The target was a bacterial STAS domain-containing protein.

Target sequence: MIHVKERVLNGGTIAVMVDGVLDEAGVMVLKDVFGQHLPEKRKVLLDLEGVVHVTREGIGFLYEIREAVNITNLPEFVKLETRARKI

Starting nanobody, numbered sequentially along the chain: QVQLQESGGGLVQAGGSLRLSCAASGSIGDESIMGWYRQAPGKQREFVAISYKTLLLDAGSVKGRFTISRDNAKNTVYLQMNSLEPEDTAVYYCNVSVDSKRYWGQGTQVTVSA

Predicted starting complex, target first:
Amino acid sequence: MIHVKERVLNGGTIAVMVDGVLDEAGVMVLKDVFGQHLPEKRKVLLDLEGVVHVTREGIGFLYEIREAVNITNLPEFVKLETRARKI
Amino acid sequence: QVQLQESGGGLVQAGGSLRLSCAASGSIGDESIMGWYRQAPGKQREFVAISYKTLLLDAGSVKGRFTISRDNAKNTVYLQMNSLEPEDTAVYYCNVSVDSKRYWGQGTQVTVSA
């Protein structure tokens, strides 16, 4: 279960802040958010500071979006799990 | 200037399938985002699926039943719609985003009967 907040930063970048568990349900929520913003050619920042766990589905999703969305504050436990995929 | 031509809509019974196509005329380039949106009566237009480079995103509302694909040689995007439900009834719009501009097709009606 995740909680998602959006904030517009200077220059029009959309910051998407995620708290909780990035699982299949959370991936579905983020797909809707990114599907809304990417076609507007907005810079999208995904802030994972509040993420406490990432499932296999979540890790796969992060890999898929890595060139389209700017991922920041990736927790160390996530970095260790995604090292082989070079997110 | 980009012009979009949608096709493939129609009437289908629940559980059936349809394949939508949208061809773009003009130069849209490799950085373009092509996708599908839909609008049901009395509802706001909603995201269905987009294709951007190797990224394919689909909306949570379609529950993995729809597959977007893209043929860059033909500047064409497809939406394969399976296991259709009456709630999928809507006008489906093709969209292309190029250089911060969005271009929309006129839409194709999809009607799913019980």

All structures and binding effects here were computed rather than measured, and may be mistaken.

Round 1 changed the binder by Y52F, S97Y and S100Q. In CDR2, Y52 had rested on target A68. In CDR3, S97 had touched target P39 and hydrogen-bonded to its backbone, and S100 had leaned on target K41. The predicted result was a large impairment of binding. No reliable pose emerged. A tyrosine may have been too bulky beside P39, but the three swaps could not be judged separately.

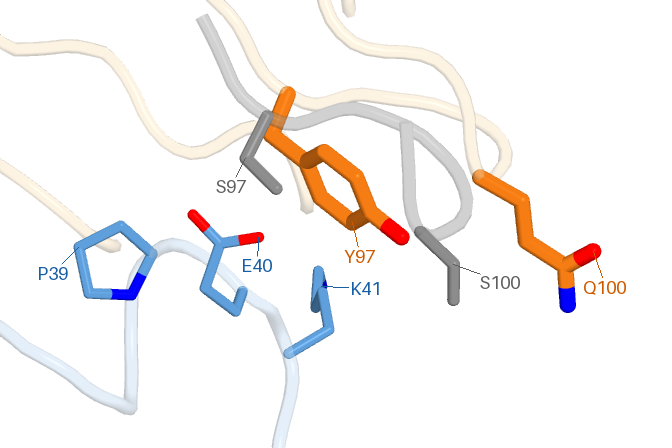
Binder S97Y and S100Q near target P39, E40 and K41, with old side chains gray, new ones orange and target residues blue. In every panel, a dashed line is a polar contact in that particular model; the text goes by what most predictions agree on, which may be fewer bonds.

Round 2 tried S100T alone, at the binder serine lying against target K41. The modelled complex appeared about as stable as with the starting design, which remained the current lead. Threonine kept the K41 contact, while binder R102 stopped packing against target E40. The extra methyl group seemed to offer little.

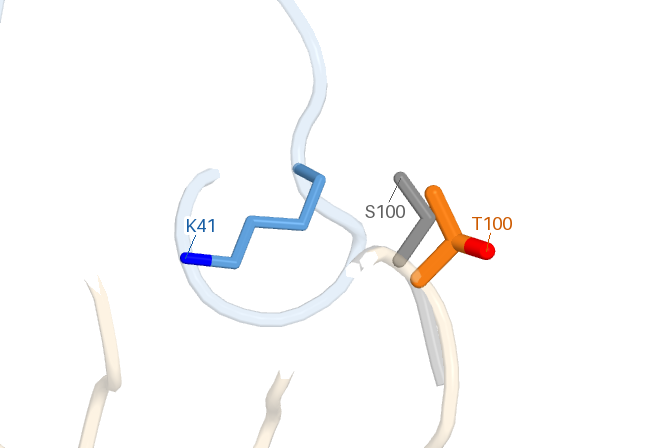
Binder S100T beside target K41.

Round 3 paired E31D in CDR1 with I50L in CDR2. Binder E31 had made a backbone hydrogen bond to target K41, and I50 had covered target L38 and P39. The swaps made a better predicted binder, which became the current lead. D31 kept the hydrogen bond, L50 lay against target G35 and P39, and binder F47 lost contact with target D32. Leucine's different branching may have suited this helical surface, though either swap could have supplied the gain.

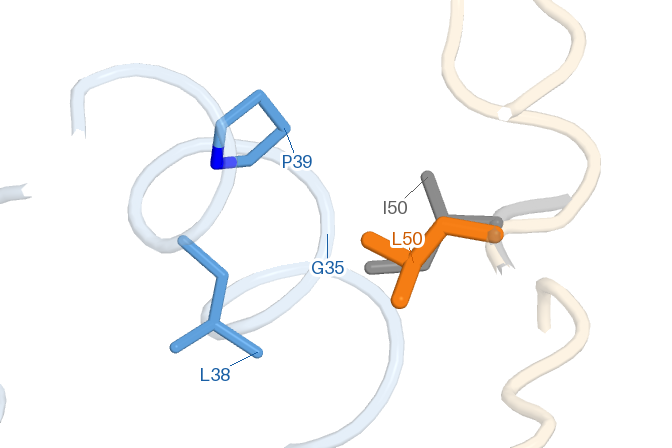
Binder I50L with target G35, L38 and P39.

Round 4 combined L55V, S97L and R102M. Binder L55 had sat against target E64 and I65, S97 had bonded to the target's P39 backbone, and R102 had touched P39 and formed a salt bridge with target E40. Predicted affinity was far lower than the current lead's. The variant could not be placed with confidence. Shortening the leucine and removing two polar interactions were both plausible causes.

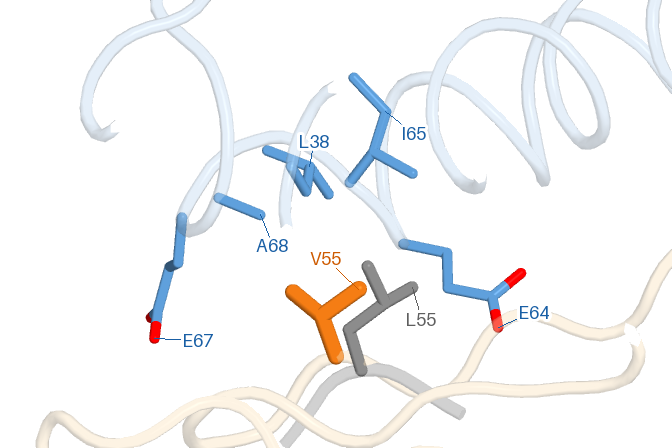
Binder L55V among target L38, E64, I65 and A68.

Round 5 brought I33V, K53G and T54R. Binder I33 had contacted target L38, P39 and K41, K53 had no lasting partner, and T54 had hydrogen-bonded to target E67. The prediction placed the variant about level with the current lead, so it was not kept. R54 formed a salt bridge with E67, and V33 touched only P39. Binder L50 and Y52 picked up L38, while binder G60 lost its backbone hydrogen bond to target D32. Gains and losses may have cancelled.

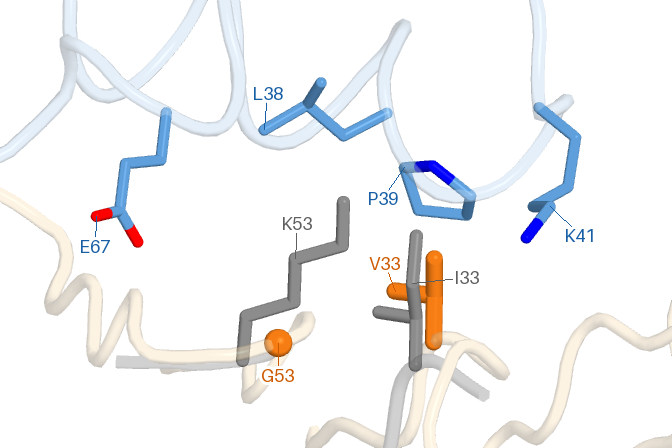
Binder I33V and K53G with target L38, P39, K41 and E67.

Round 6 introduced L55K and N95V. Binder L55 had rested on target E64 and I65, whereas N95 in CDR3 had only grazed target P39. With these swaps in the current lead, predicted binding was greatly weakened. No dependable pose was found. A charged lysine probably suited the nonpolar surface of I65 poorly, although N95V may have contributed.

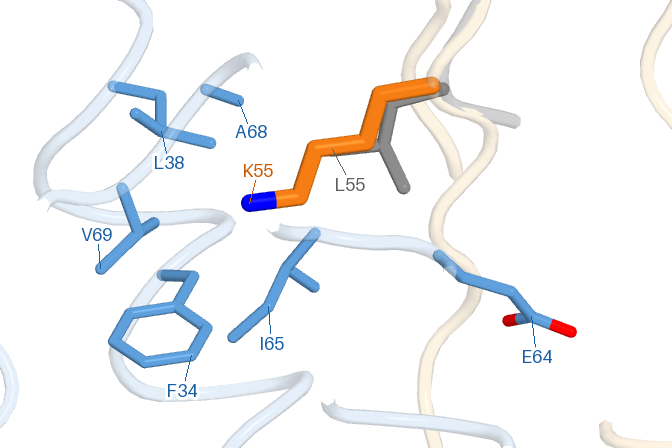
Binder L55K, laid onto the earlier pose, near target F34, L38, E64 and I65.

Round 7 changed CDR2 by Y52E and L57A. Binder Y52 had touched target A68, and L57 had nestled against target K31, F34 and F61. What followed was a severe loss of predicted binding. The binder had no convincing placement. Alanine was probably too short to reach the two aromatic rings, and glutamate put a charge where a ring had packed. Either could have explained the loss.

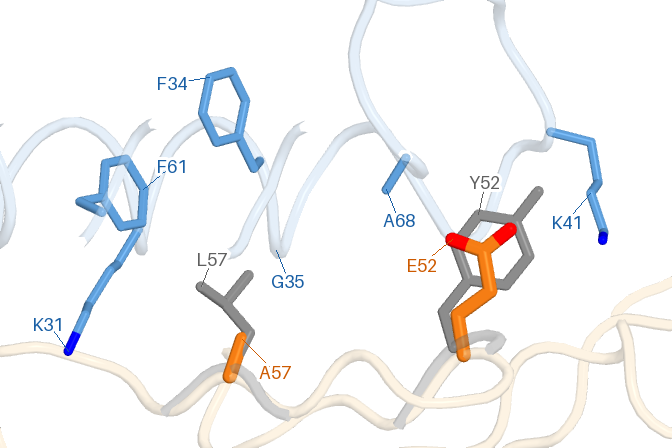
Binder L57A and Y52E, laid onto the earlier pose, with target K31, F34, F61 and A68.

Round 8 tested I28L, D58S and the reversion L50I. Binder I28 in CDR1 had made no steady contact, D58 had formed a salt bridge with target K31, and L50 had lain on target G35 and P39. The computed complex appeared less stable than the current lead's. S58 only brushed K31, and I50 returned to target L38 and P39. Binder F47 regained target D32, and binder K63 gained a salt bridge with target E24. These apparently did not offset the lost K31 pairing, the reversion, or both.

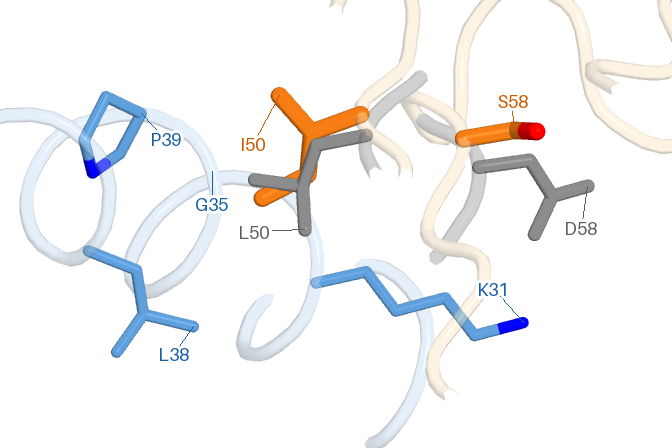
Binder L50I and D58S with target K31, G35, L38 and P39.

Round 9 swapped two CDR2 neighbours, T54P and L55M. The threonine had hydrogen-bonded to target E67, and the leucine had contacted target E64 and I65. Relative to the current lead, this made a far poorer predicted binder. P54 touched E67 without the hydrogen bond, and M55 lay against target I65 and A68. Proline removed a hydroxyl and may have strained the loop, while methionine may have fitted less snugly than leucine.

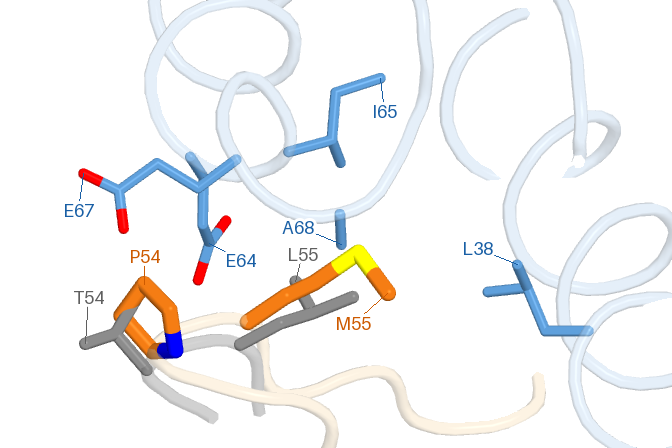
Binder L55M and T54P near target E64, I65, E67 and A68.

Round 10 paired T54P with L55F, again replacing the binder's partners for target E67, E64 and I65. Expected affinity was much lower than the current lead's. This time no pose was trustworthy. The phenyl ring may have crowded the target helix, but with proline present in both rounds, the effect of position 55 was not isolated.

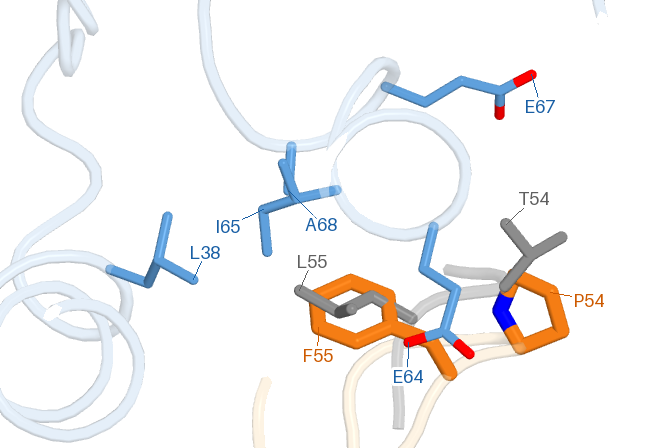
Binder L55F and T54P near target E64, I65, E67 and A68.

Round 11 combined Y52N, S100G and R102K. Binder Y52 had rested on target A68, S100 had skimmed target K41, and R102 had lain along target P39 and E40, forming a salt bridge with the latter. Predicted binding fell below that of the current lead. N52 had no steady partner, G100 made only faint contacts, and K102 kept the salt bridge without the packing. Binder L50 gained target L38, but the smaller side chains probably gave up too much contact overall.

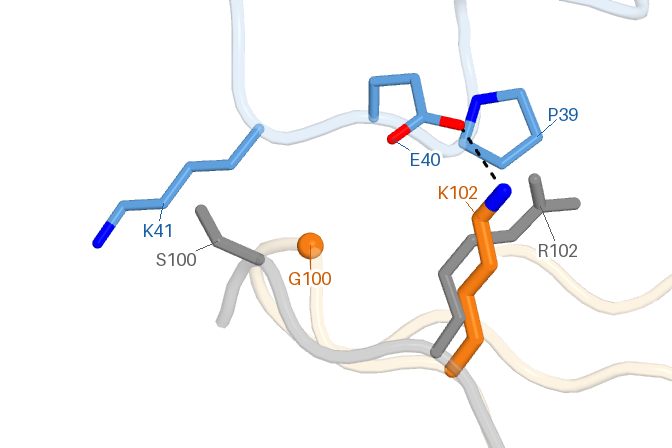
Binder R102K and S100G with target P39, E40 and K41.

Round 12 introduced D58T, S97E and R102N. Binder D58 and R102 had formed salt bridges with target K31 and E40 respectively, and S97 had bonded to the target's P39 backbone. Modelled binding was weakened relative to the current lead. The binder adopted a different pose: E97 formed a salt bridge with target R56, N102 hydrogen-bonded to target T82, and T58 grazed target L74. Replacing three polar anchors together may have made the original site less favorable.

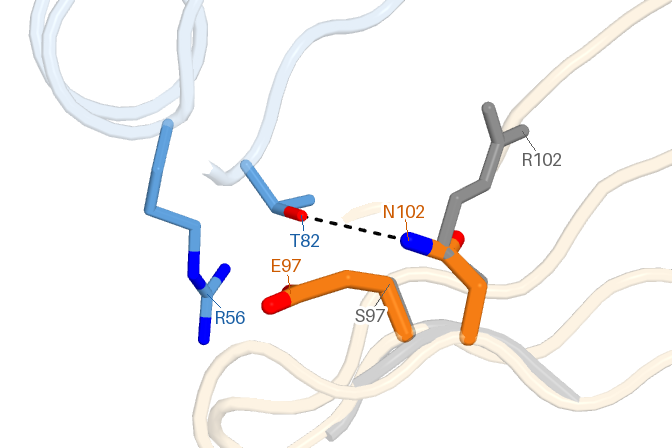
Binder S97E and R102N near target R56 and T82, with the old binder laid onto the new pose.

Round 13 changed the binder by I33V, S97G and S100K. I33 had touched target L38, P39 and K41, S97 had bonded to the P39 backbone, and S100 had scarcely reached K41. Predicted binding was enhanced, and the variant became the current lead. V33 kept L38 and P39, while G97 and K100 made only glancing contacts. Binder L50 and Y52 gained L38, and binder F47 gained target K31. Binder G60 lost its hydrogen bond to target D32, and R102 its salt bridge with target E40. Smaller residues at 33 and 97 may have let the nonpolar surfaces settle together, though no swap could be credited alone.

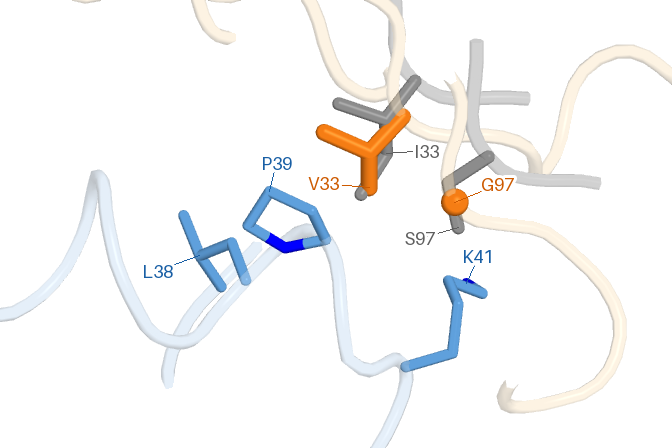
Binder I33V and S97G with target L38, P39 and K41.

Round 14 tried T54R by itself, replacing the binder threonine that had hydrogen-bonded to target E67. The modelled complex appeared about as stable as the current lead's, and the swap was not kept. R54 formed a salt bridge with E67 but also came near target R66. Repulsion between the two positive charges may have offset the attraction.

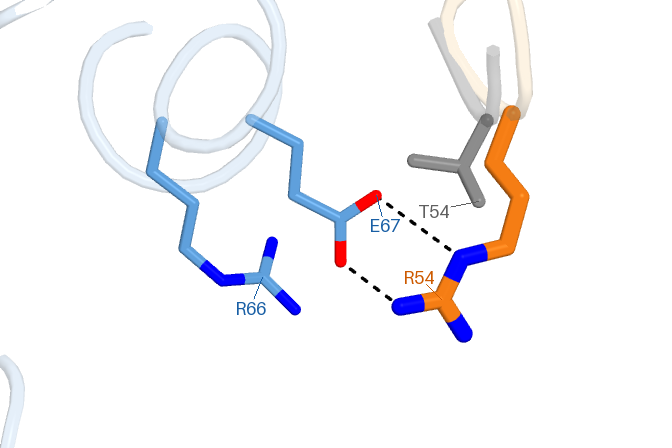
Binder T54R beside target R66 and E67.

Round 15 tested R102Q. In the current lead, binder R102 had lain against target P39 and E40 and hydrogen-bonded to the backbone of target Q36. The swap made a better predicted binder and was carried forward. Q102 kept only the P39 contact, so the contacts did not explain the gain. With the E40 salt bridge already gone, a neutral side chain may have been easier to accommodate.

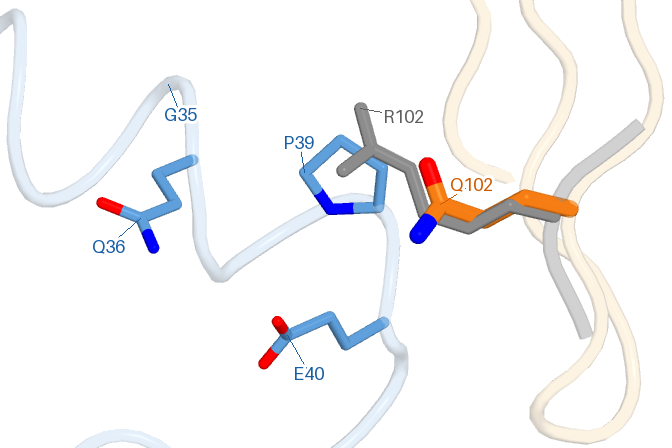
Binder R102Q with target G35, Q36, P39 and E40.

Round 16 introduced L50K, where the binder's leucine had covered target G35, L38 and P39. Predicted affinity was far lower than the current lead's. No credible pose remained. This single swap would have pressed a charge against a nonpolar patch, and the cost of stripping water from it was the likely reason.

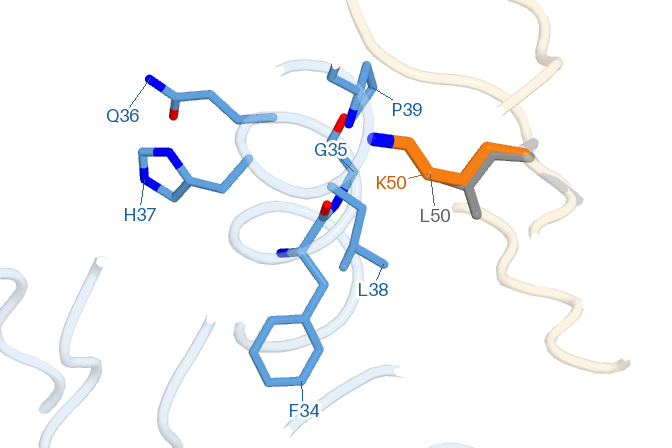
Binder L50K, laid onto the earlier pose, near target G35, L38 and P39.

The best design was the lead from round 15, carrying E31D, I33V, I50L, S97G, S100K and R102Q. It was predicted to bind far better than the starting nanobody, with a confidently modelled interface.

Final sequence: QVQLQESGGGLVQAGGSLRLSCAASGSIGDDSVMGWYRQAPGKQREFVALSYKTLLLDAGSVKGRFTISRDNAKNTVYLQMNSLEPEDTAVYYCNVGVDKKQYWGQGTQVTVSA

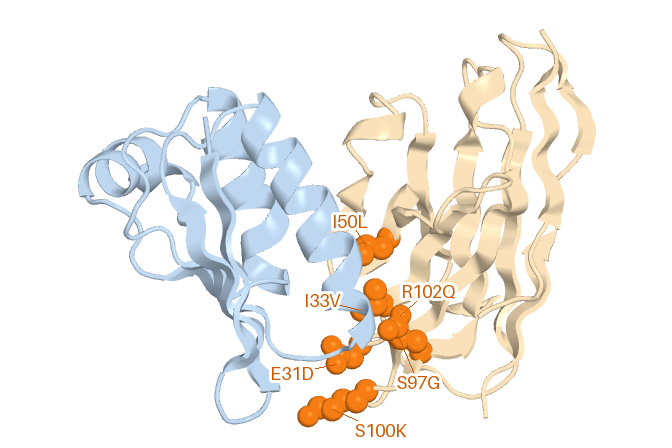
The whole final complex, with the target pale blue, the binder pale orange and side chains that differ from the start as orange spheres.

The predictions favored a binder that covered the target's helical face with nonpolar side chains, mostly from CDR2. Binder L50 and V33 lay over target L38 and P39, Y52 spanned target L38 and A68, L55 met target E64, I65 and A68, and L57 met target K31, F34 and F61. Leucine was preferred at binder positions 50, 55 and 57, and tyrosine at 52. The evidence against a charge at 50 was direct. Every replacement at 52, 55 or 57 also fared worse, but always alongside other swaps.

Polar partners completed the favored interface: binder D58 with target K31, binder D31 with target K41, and binder K53 and T54 with target E67. From the framework, Y37 bonded to the target's G35 backbone and F47 rested on target K31 and G35. In CDR3, the predictions favored a small residue at 97 and, once G97 and K100 were present, glutamine at 102. They argued against charging or sharply trimming the CDR2 packing residues and, less certainly, against proline at 54, larger residues at 97 and losing the acid at 58.